Biochemist: The target is a bacterial BolA family transcriptional regulator.

Target sequence: MDRVKWIETTLRRALAPSHLAVEDESEKHAGHAGAAAGGGHFRVLIVSESFRGQAPVARHSAVYAALGTAMKSEIHALALRTLTQEEWERNPRGA

Starting binder sequence: GQIFYFTDEKDFLAKANEKIKEAHKKGYPDDDIEITLIRLSEKEYVLIISLPDGSRVYLYYRKQ

Backbone model:
């Protein structure tokens, strides 16, 4: 399973998001890709009601905990935006 | 950008929350704020808070 799909599956299971977008920002091509086994760079936008009442750092910590040991190996850098459903509904395009 | 160093996790997280609240006061909602965690080594991390005006805050954490 590729890393984007693994991240999606893991976060859907752990946080039940109403909206989830995961992007691999590792700009390597097949002819130049010697580092497939190294840590990757990912961008995640996640909307979950489970974030309600949580400050942004707590929301980020919940995402890190859900990804578990991948944060120590497969994921080198994680750019993350976390929203409640209410925040998403207020500004769906901006989120 | 501002740079901070920590060896205590609670202080590290508290500073991150403080900087996010400062961004809100400047008029940047949560969807304008990007937080990037980078693992520098087994015990060292940097958390980068990035705003649309190009400003960044760097929070370095070295776990015991």
């Amino acid at each position: 399973m590729d890393r984007v799909k693994w991240i999606e599956t893991t976060l859907r299971r752990a946080l039940a998001p109403s909206h989830l977008a995961v992007e691999d920002e590792s700009e390597k091509h097949a002819g130049h890709a010697g580092a497939a086994a190294g840590g990757g760079h990912f961008r995640v936008l996640i909307v979950s009601e489970s974030f309600r009442g949580q400050a942004p750092v707590a929301r980020h910590s919940a995402v890190y905990a859900a990804l578990g040991t991948a944060m120590k190996s497969e994921i080198h850098a994680l750019a993350l935006r976390t929203l409640t459903q209410e925040e998403w509904e207020r500004n769906p395009r901006g989120a | 950008g501002q740079i901070f160093y920590f060896t205590d996790e609670k202080d590290f997280l508290a500073k991150a929350n403080e900087k996010i609240k400062e961004a809100h006061k400047k008029g940047y909602p949560d969807d304008d704020i990007e937080i990037t965690l980078i693992r520098l080594s087994e015990k060292e991390y940097v958390l980068i808070i990035s705003l649309p005006d190009g400003s960044r805050v760097y929070l370095y954490y070295r776990k015991q």

Every structure and binding effect here is computed rather than measured.

What does the binder replacement D31F do?

Structural biologist: It is predicted to strengthen binding greatly, and this mutant becomes the incumbent, the design that further replacements build on. In a binder loop, Asp31 makes a backbone hydrogen bond to target Arg81 and touches Gly94. Phe31 keeps both contacts and also reaches the target's Leu83, Trp88, Asn91 and Arg93. The ring probably covers a partly hydrophobic patch that a small, charged side chain suits poorly.

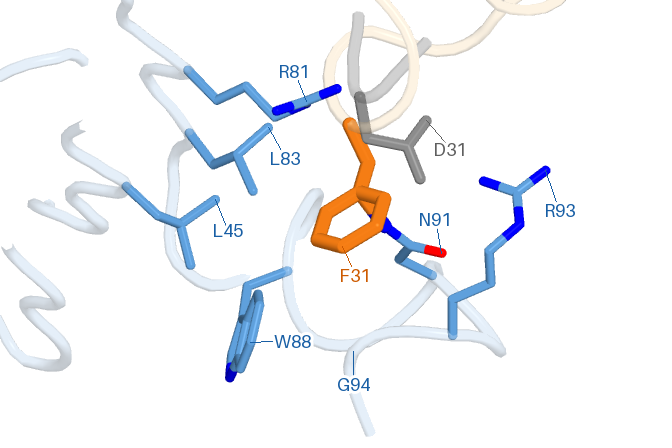
D31F, with the old side chain in gray, the new one in orange and target residues, including Arg81, Leu83, Trp88 and Asn91, in blue. The close-ups each come from a single predicted structure, whose polar contacts are dashed; the text goes by what most predictions agree on, which may be fewer bonds.

Biochemist: What about N17D together with D32Y?

Structural biologist: The pair is predicted to be beneficial, and both are kept. Binder position 17, in the first helix, goes from resting against target Val57 to just grazing it and Ala55. Loop position 32 trades a faint contact with target Arg81 for faint ones with Asn91 and Pro92. Elsewhere, binder Arg39 shifts a hydrogen bond from the backbone of target Lys72 to that of Ile75, and binder Glu34 loses a salt bridge to target Arg81. None of this clearly explains the gain, and neither replacement can take the credit alone.

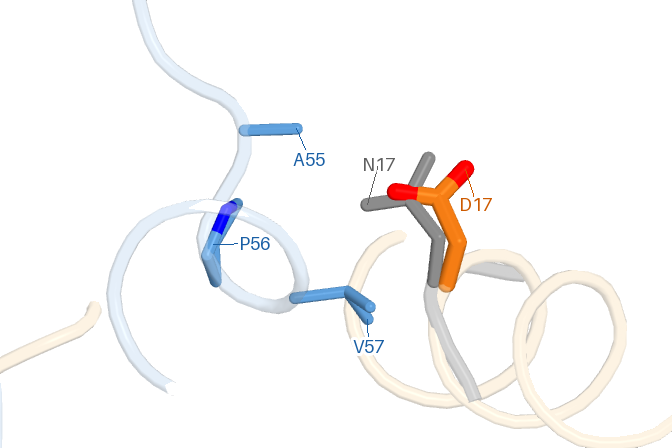
N17D beside target Ala55, Pro56 and Val57.

Biochemist: And D17V with D30W?

Structural biologist: This mutant is a poorer predicted binder, so the incumbent stays. Binder Val17 only brushes target Val57. In the loop, binder Asp30 has a salt bridge to target Arg59 but lies near the like-charged Glu87. Trp30 instead leans on target Pro56 and His60 and hydrogen-bonds to the backbone of Thr82. Binder Leu13 and Phe31 lose touch with target Val57 and Trp88, respectively, so the new contacts may come at the expense of existing ones.

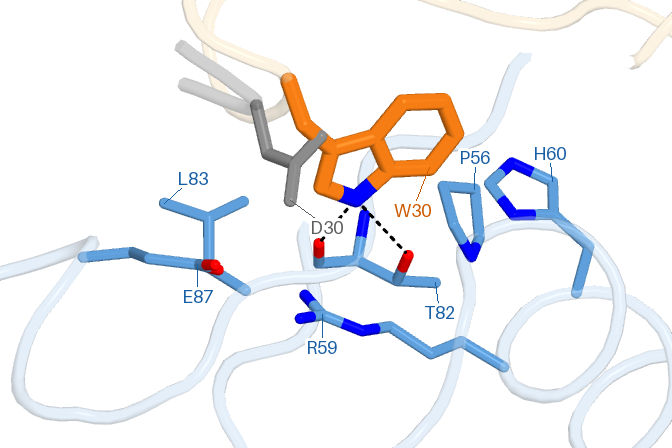
D30W among target Pro56, Arg59, His60, Thr82 and Glu87.

Biochemist: How do L13P and L37D fare together?

Structural biologist: They are predicted to be severely deleterious. Binder Pro13 still meets target Val57, but proline tends to disrupt a helix. In the binder's second strand, Asp37 keeps the backbone pairing with target Leu78 while exchanging leucine's contact with Tyr64 for a hydrogen bond to His60. Binder Phe31 also loses target Trp88. Helix strain, a partly buried charge or both could be responsible.

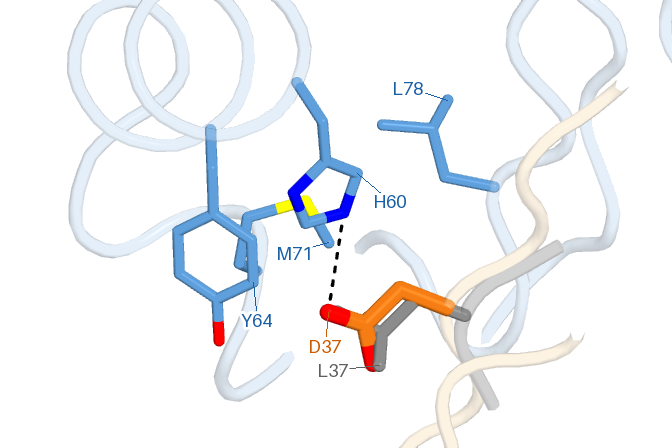
L37D with target His60, Tyr64, Met71 and Leu78.

Biochemist: What happens with E34L alone?

Structural biologist: It is predicted to weaken binding. Glu34, in that same binder strand, forms a salt bridge with target Arg43 and lies against Ala79 and Arg81. Leucine retains the latter contacts and adds target Leu80, but cannot pair with a charge. Between two arginines, an acid seems more valuable than extra nonpolar surface.

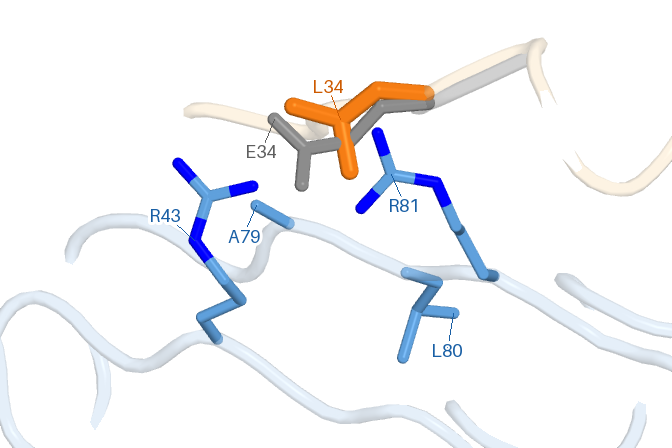
E34L next to target Arg43, Ala79, Leu80 and Arg81.

Biochemist: What does D30N do?

Structural biologist: This replacement is predicted to be helpful and joins the incumbent. Binder Asn30 gives up aspartate's salt bridge with target Arg59, but now touches and hydrogen-bonds to target Glu87. An amide is about the same size as the acid and can donate a hydrogen bond, so turning repulsion into attraction plausibly outweighs the lost bridge.

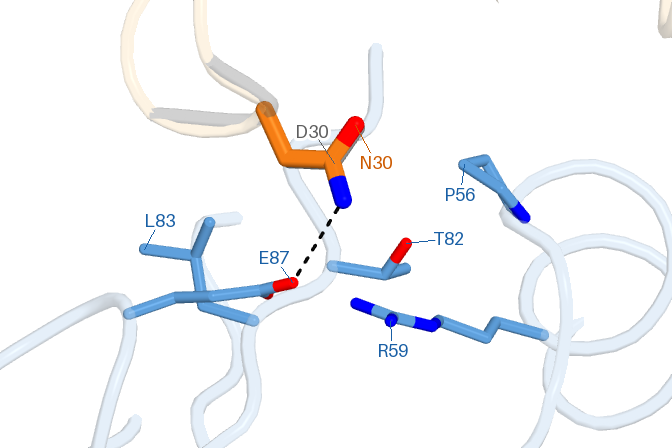
D30N near target Arg59 and Glu87.

Biochemist: How about T36F with L37Y?

Structural biologist: Binding is predicted to weaken sharply. Binder Phe36 contacts target Ala79 just as threonine does, gaining no partner for its bulk. Binder Tyr37 keeps target Tyr64 and the backbone bond to Leu78, and adds His60 and Met71. The rings may crowd the paired strands, although the contacts do not show which is at fault.

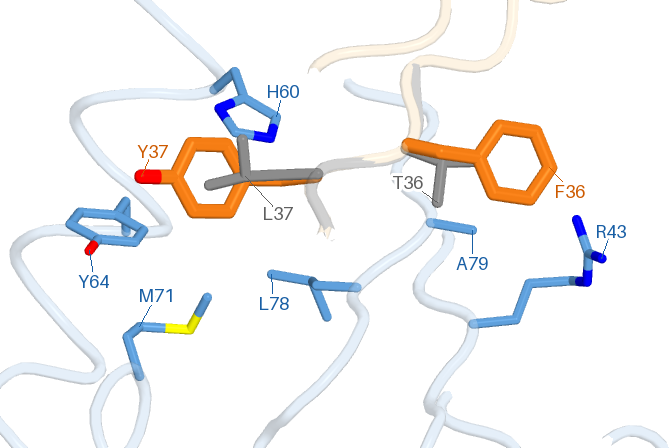
L37Y and T36F with target His60, Tyr64, Met71, Leu78 and Ala79.

Biochemist: And I33Q?

Structural biologist: It is predicted to be harmful. Either side chain at this binder loop position only skims target Leu80 and Arg81, with glutamine also approaching Pro56. The larger changes are nearby: binder Asn30 loses its bond to target Glu87 and binder Leu13 leaves target Val57, while binder His24 gains target Pro56 and binder Tyr32 gains target Leu83 and Glu87. The cost may therefore come indirectly, from a shift in how the binder sits.

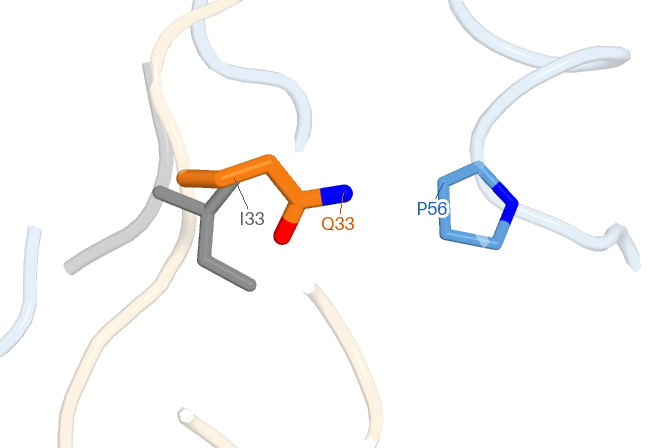
I33Q beside target Pro56.

Biochemist: What comes of combining T36S and R39Y?

Structural biologist: The result is a poorer predicted binder. Binder Ser36 still touches target Ala79. Further along the strand, Tyr39 keeps the backbone bonds to target His76 and lies against Met71 and Lys72, but lacks arginine's hydrogen bond to the Met71 backbone. That loss could matter, as could giving up threonine, whose branched side chain favors a strand.

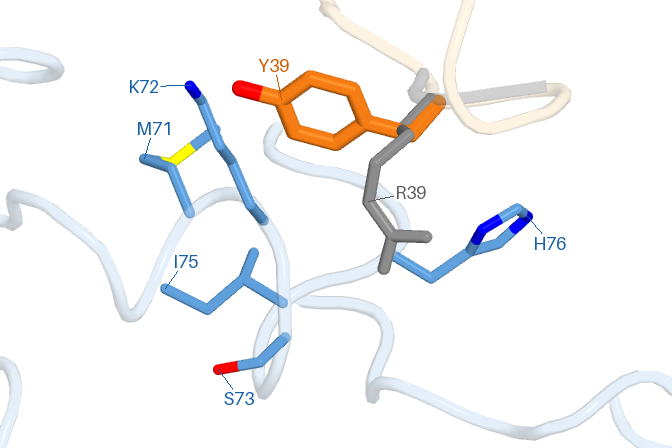
R39Y with target Met71, Lys72 and His76.

Biochemist: What about I38W?

Structural biologist: It is predicted to be neutral, so the incumbent keeps Ile38. That strand residue rests on target His76 and Ala77, and tryptophan extends the contact to His41. Binder Lys63 also comes near the like-charged target Lys72. There appears to be room for a large ring, but no net reward.

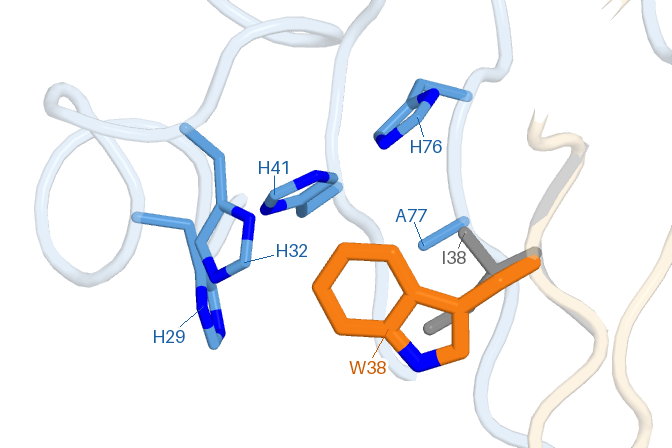
I38W near target His41, His76 and Ala77.

Biochemist: And I20L paired with T36L?

Structural biologist: Together they are predicted to be deleterious. In the binder helix, Leu20 meets target Pro56 as isoleucine does. Binder Leu36 spreads beyond target Ala79 to Ala77 and Leu78, so lost contacts do not explain the result. Both replacements remove a branch close to the backbone, which might alter the local fit.

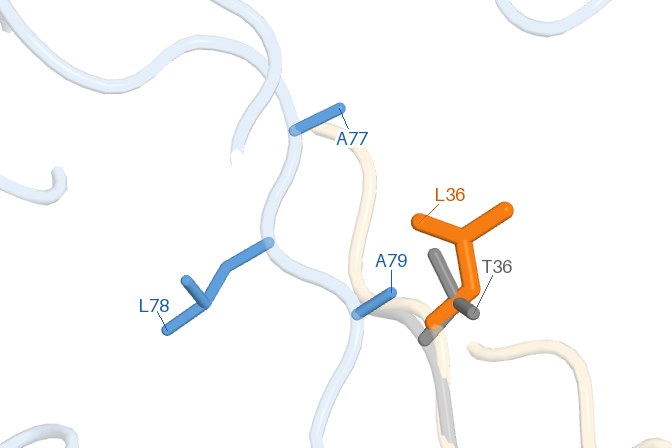
T36L against target Ala77, Leu78 and Ala79.

Biochemist: How does N30W with I33E compare?

Structural biologist: Predicted binding is about unchanged, and neither is kept. Binder Trp30 loses the hydrogen bond to target Glu87 and only grazes Asn91 and Gly94, while binder Glu33 stays at the fringe. Binder Phe31 loses target Leu83 and Trp88, but binder His24 picks up target Pro56 and a bond to Glu87. Binder Asp17 takes over from Leu13 against target Val57. These gains and losses may roughly cancel.

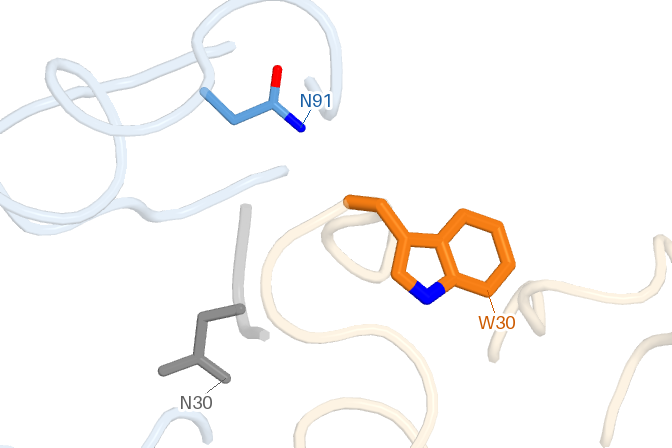
N30W near target Asn91, with the old binder laid onto the new pose.

Biochemist: What does F31L do?

Structural biologist: It is predicted to be harmless, though it does not displace the incumbent. Binder Leu31 keeps the backbone bond to target Arg81 and the contacts with Leu83 and Asn91, but falls short of Trp88. Binder Glu34 also regains its bridge to target Arg81. This suggests that a sizeable hydrophobic side chain is enough at position 31, aromatic or not.

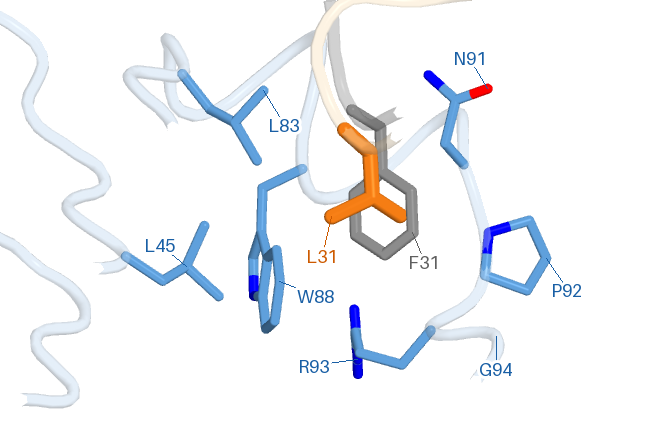
F31L among target Leu83, Trp88 and Asn91.

Biochemist: And F31Y with R39H?

Structural biologist: This combination is predicted to be neutral and is not carried forward. Binder Tyr31 reproduces phenylalanine's contacts with target Arg81, Leu83, Trp88 and Asn91. Binder His39 lets go of target Met71 and Lys72 but hydrogen-bonds to Tyr64, with the backbone bonds to His76 intact. One polar contact may be standing in for another.

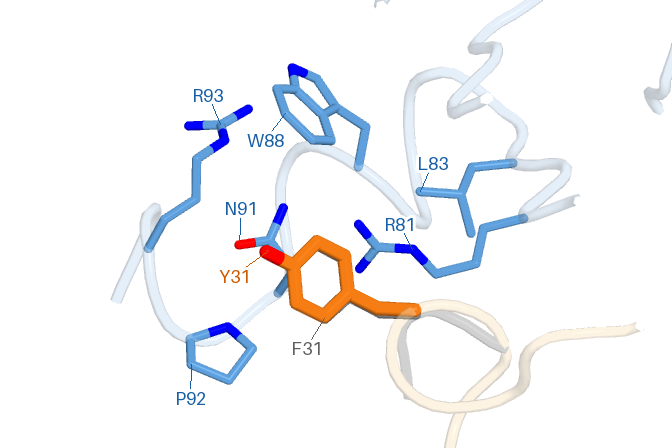
F31Y with target Arg81, Leu83, Trp88 and Asn91.

Biochemist: What about T36F plus R39N?

Structural biologist: That mutant is a far poorer predicted binder. Binder Phe36 again touches only target Ala79. Binder Asn39 loses the contact with target Lys72, yet bonds to the backbones of Met71 and Ile75 and stays paired with His76. Both mutants containing T36F fare very badly, which casts suspicion on it, though neither isolates it.

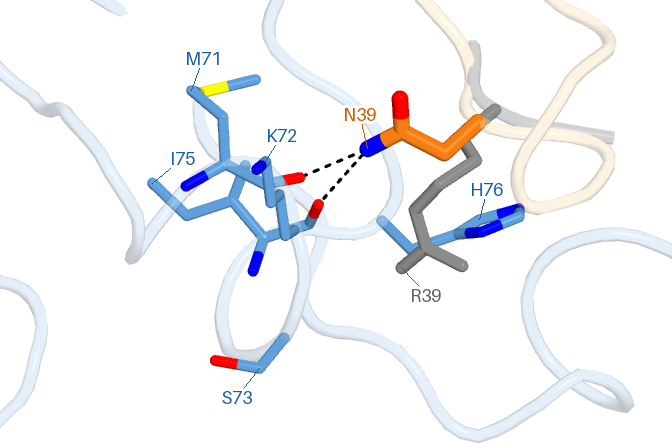
R39N beside target Met71, Lys72, Ile75 and His76.

Biochemist: How does F31D fare?

Structural biologist: It is predicted to be very harmful. Back at binder position 31, aspartate touches target Leu83 and Asn91 but loses Trp88, and its backbone hydrogen bond moves from Arg81 to Arg93. Leucine also misses Trp88 without a penalty, so the likelier problem is placing a charge against a patch that prefers hydrophobic cover.

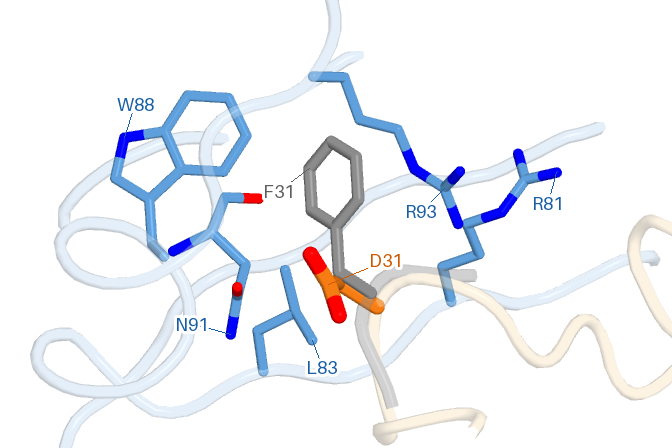
F31D among target Arg81, Leu83, Trp88, Asn91 and Arg93.

Biochemist: And L13R?

Structural biologist: The predicted effect is neutral, so Leu13 stays. From the binder helix, Arg13 still lies against target Val57 and adds a hydrogen bond to Ser61. Its long aliphatic stem probably substitutes for leucine, while the new bond may offer little over bonding to water.

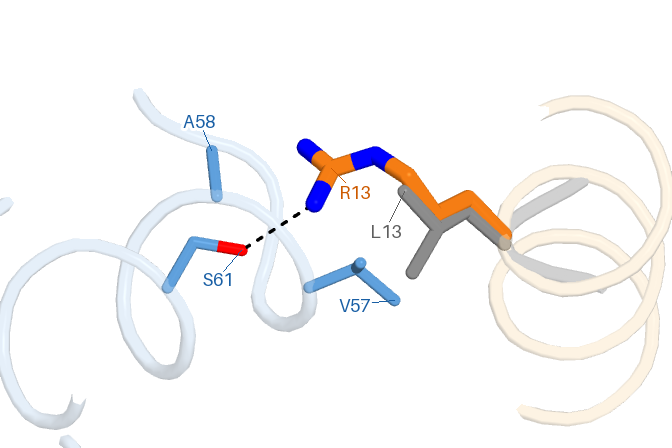
L13R near target Val57, Ala58 and Ser61.

Biochemist: What happens with L37V?

Structural biologist: It is predicted to be harmless, with no gain over the incumbent. Binder Val37 preserves the backbone pairing with target Leu78 and contacts His60 in place of Tyr64, while binder Ile35 gains target Pro56. A smaller aliphatic residue that suits a strand apparently serves as well as leucine.

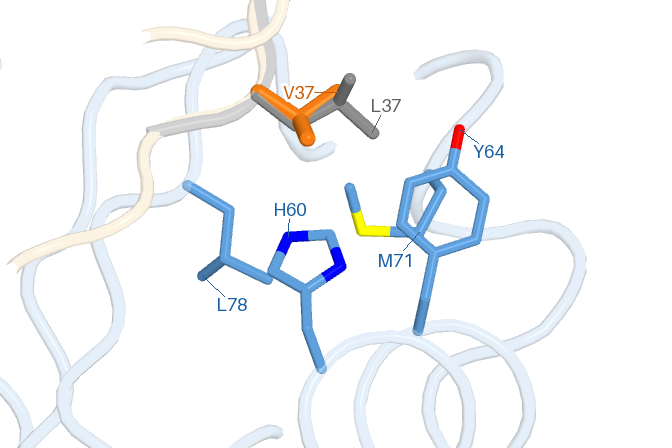
L37V with target His60, Tyr64 and Leu78.

Biochemist: And I38F?

Structural biologist: It is predicted to leave binding much the same, and the incumbent stands. Binder Phe38 keeps target Ala77 and exchanges His76 for His41. As with tryptophan, reaching that histidine seems to bring no net advantage.

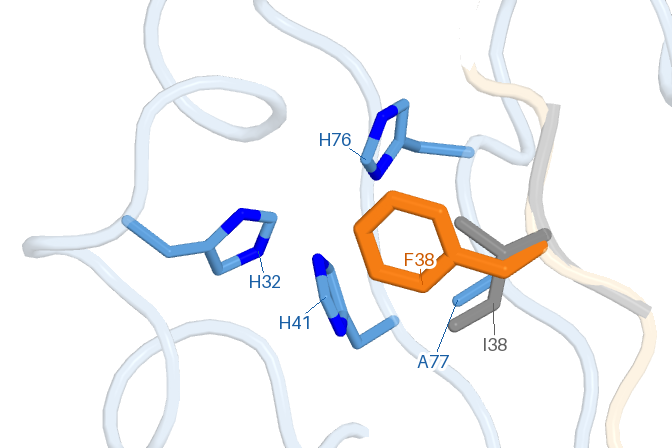
I38F beside target His41, His76 and Ala77.

Biochemist: Which design comes out best overall?

Structural biologist: The one carrying N17D, D30N, D31F and D32Y. It is a far better predicted binder than the starting design, and its interface is modelled with confidence.

Its sequence is: GQIFYFTDEKDFLAKADEKIKEAHKKGYPNFYIEITLIRLSEKEYVLIISLPDGSRVYLYYRKQ

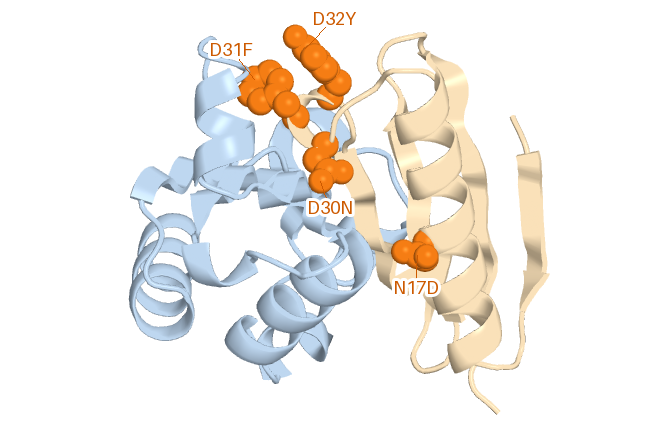
The whole final complex, with the target in pale blue, the binder in pale orange and side chains that differ from the start as orange spheres.

Biochemist: What does this target want from a binder?

Structural biologist: The predictions favor a strand that pairs with the target's own, joining the backbones of binder Ile35, Leu37 and Arg39 to target Leu80, Leu78 and His76. Alongside it, Leu13 and Ile20 of the binder helix cover target Val57 and Pro56. The clearest side-chain preference is for hydrophobic bulk at binder position 31, facing target Leu83 and Trp88. Phenylalanine and leucine both serve, and tyrosine appears to in a double mutant.

They also favor matching the target's charges, with binder Glu34 beside target Arg43, and asparagine rather than aspartate at binder position 30 beside target Glu87. On the binder strand, position 37 suits leucine or valine, position 38 tolerates large rings, and position 39 seems to suit a hydrogen-bonding residue such as arginine or histidine.

The predictions argue against aspartate at 31, glutamine at 33 and leucine at 34. On evidence from double mutants only, they also discourage proline in the helix, aspartate or tyrosine at 37, and replacing Thr36, especially with phenylalanine.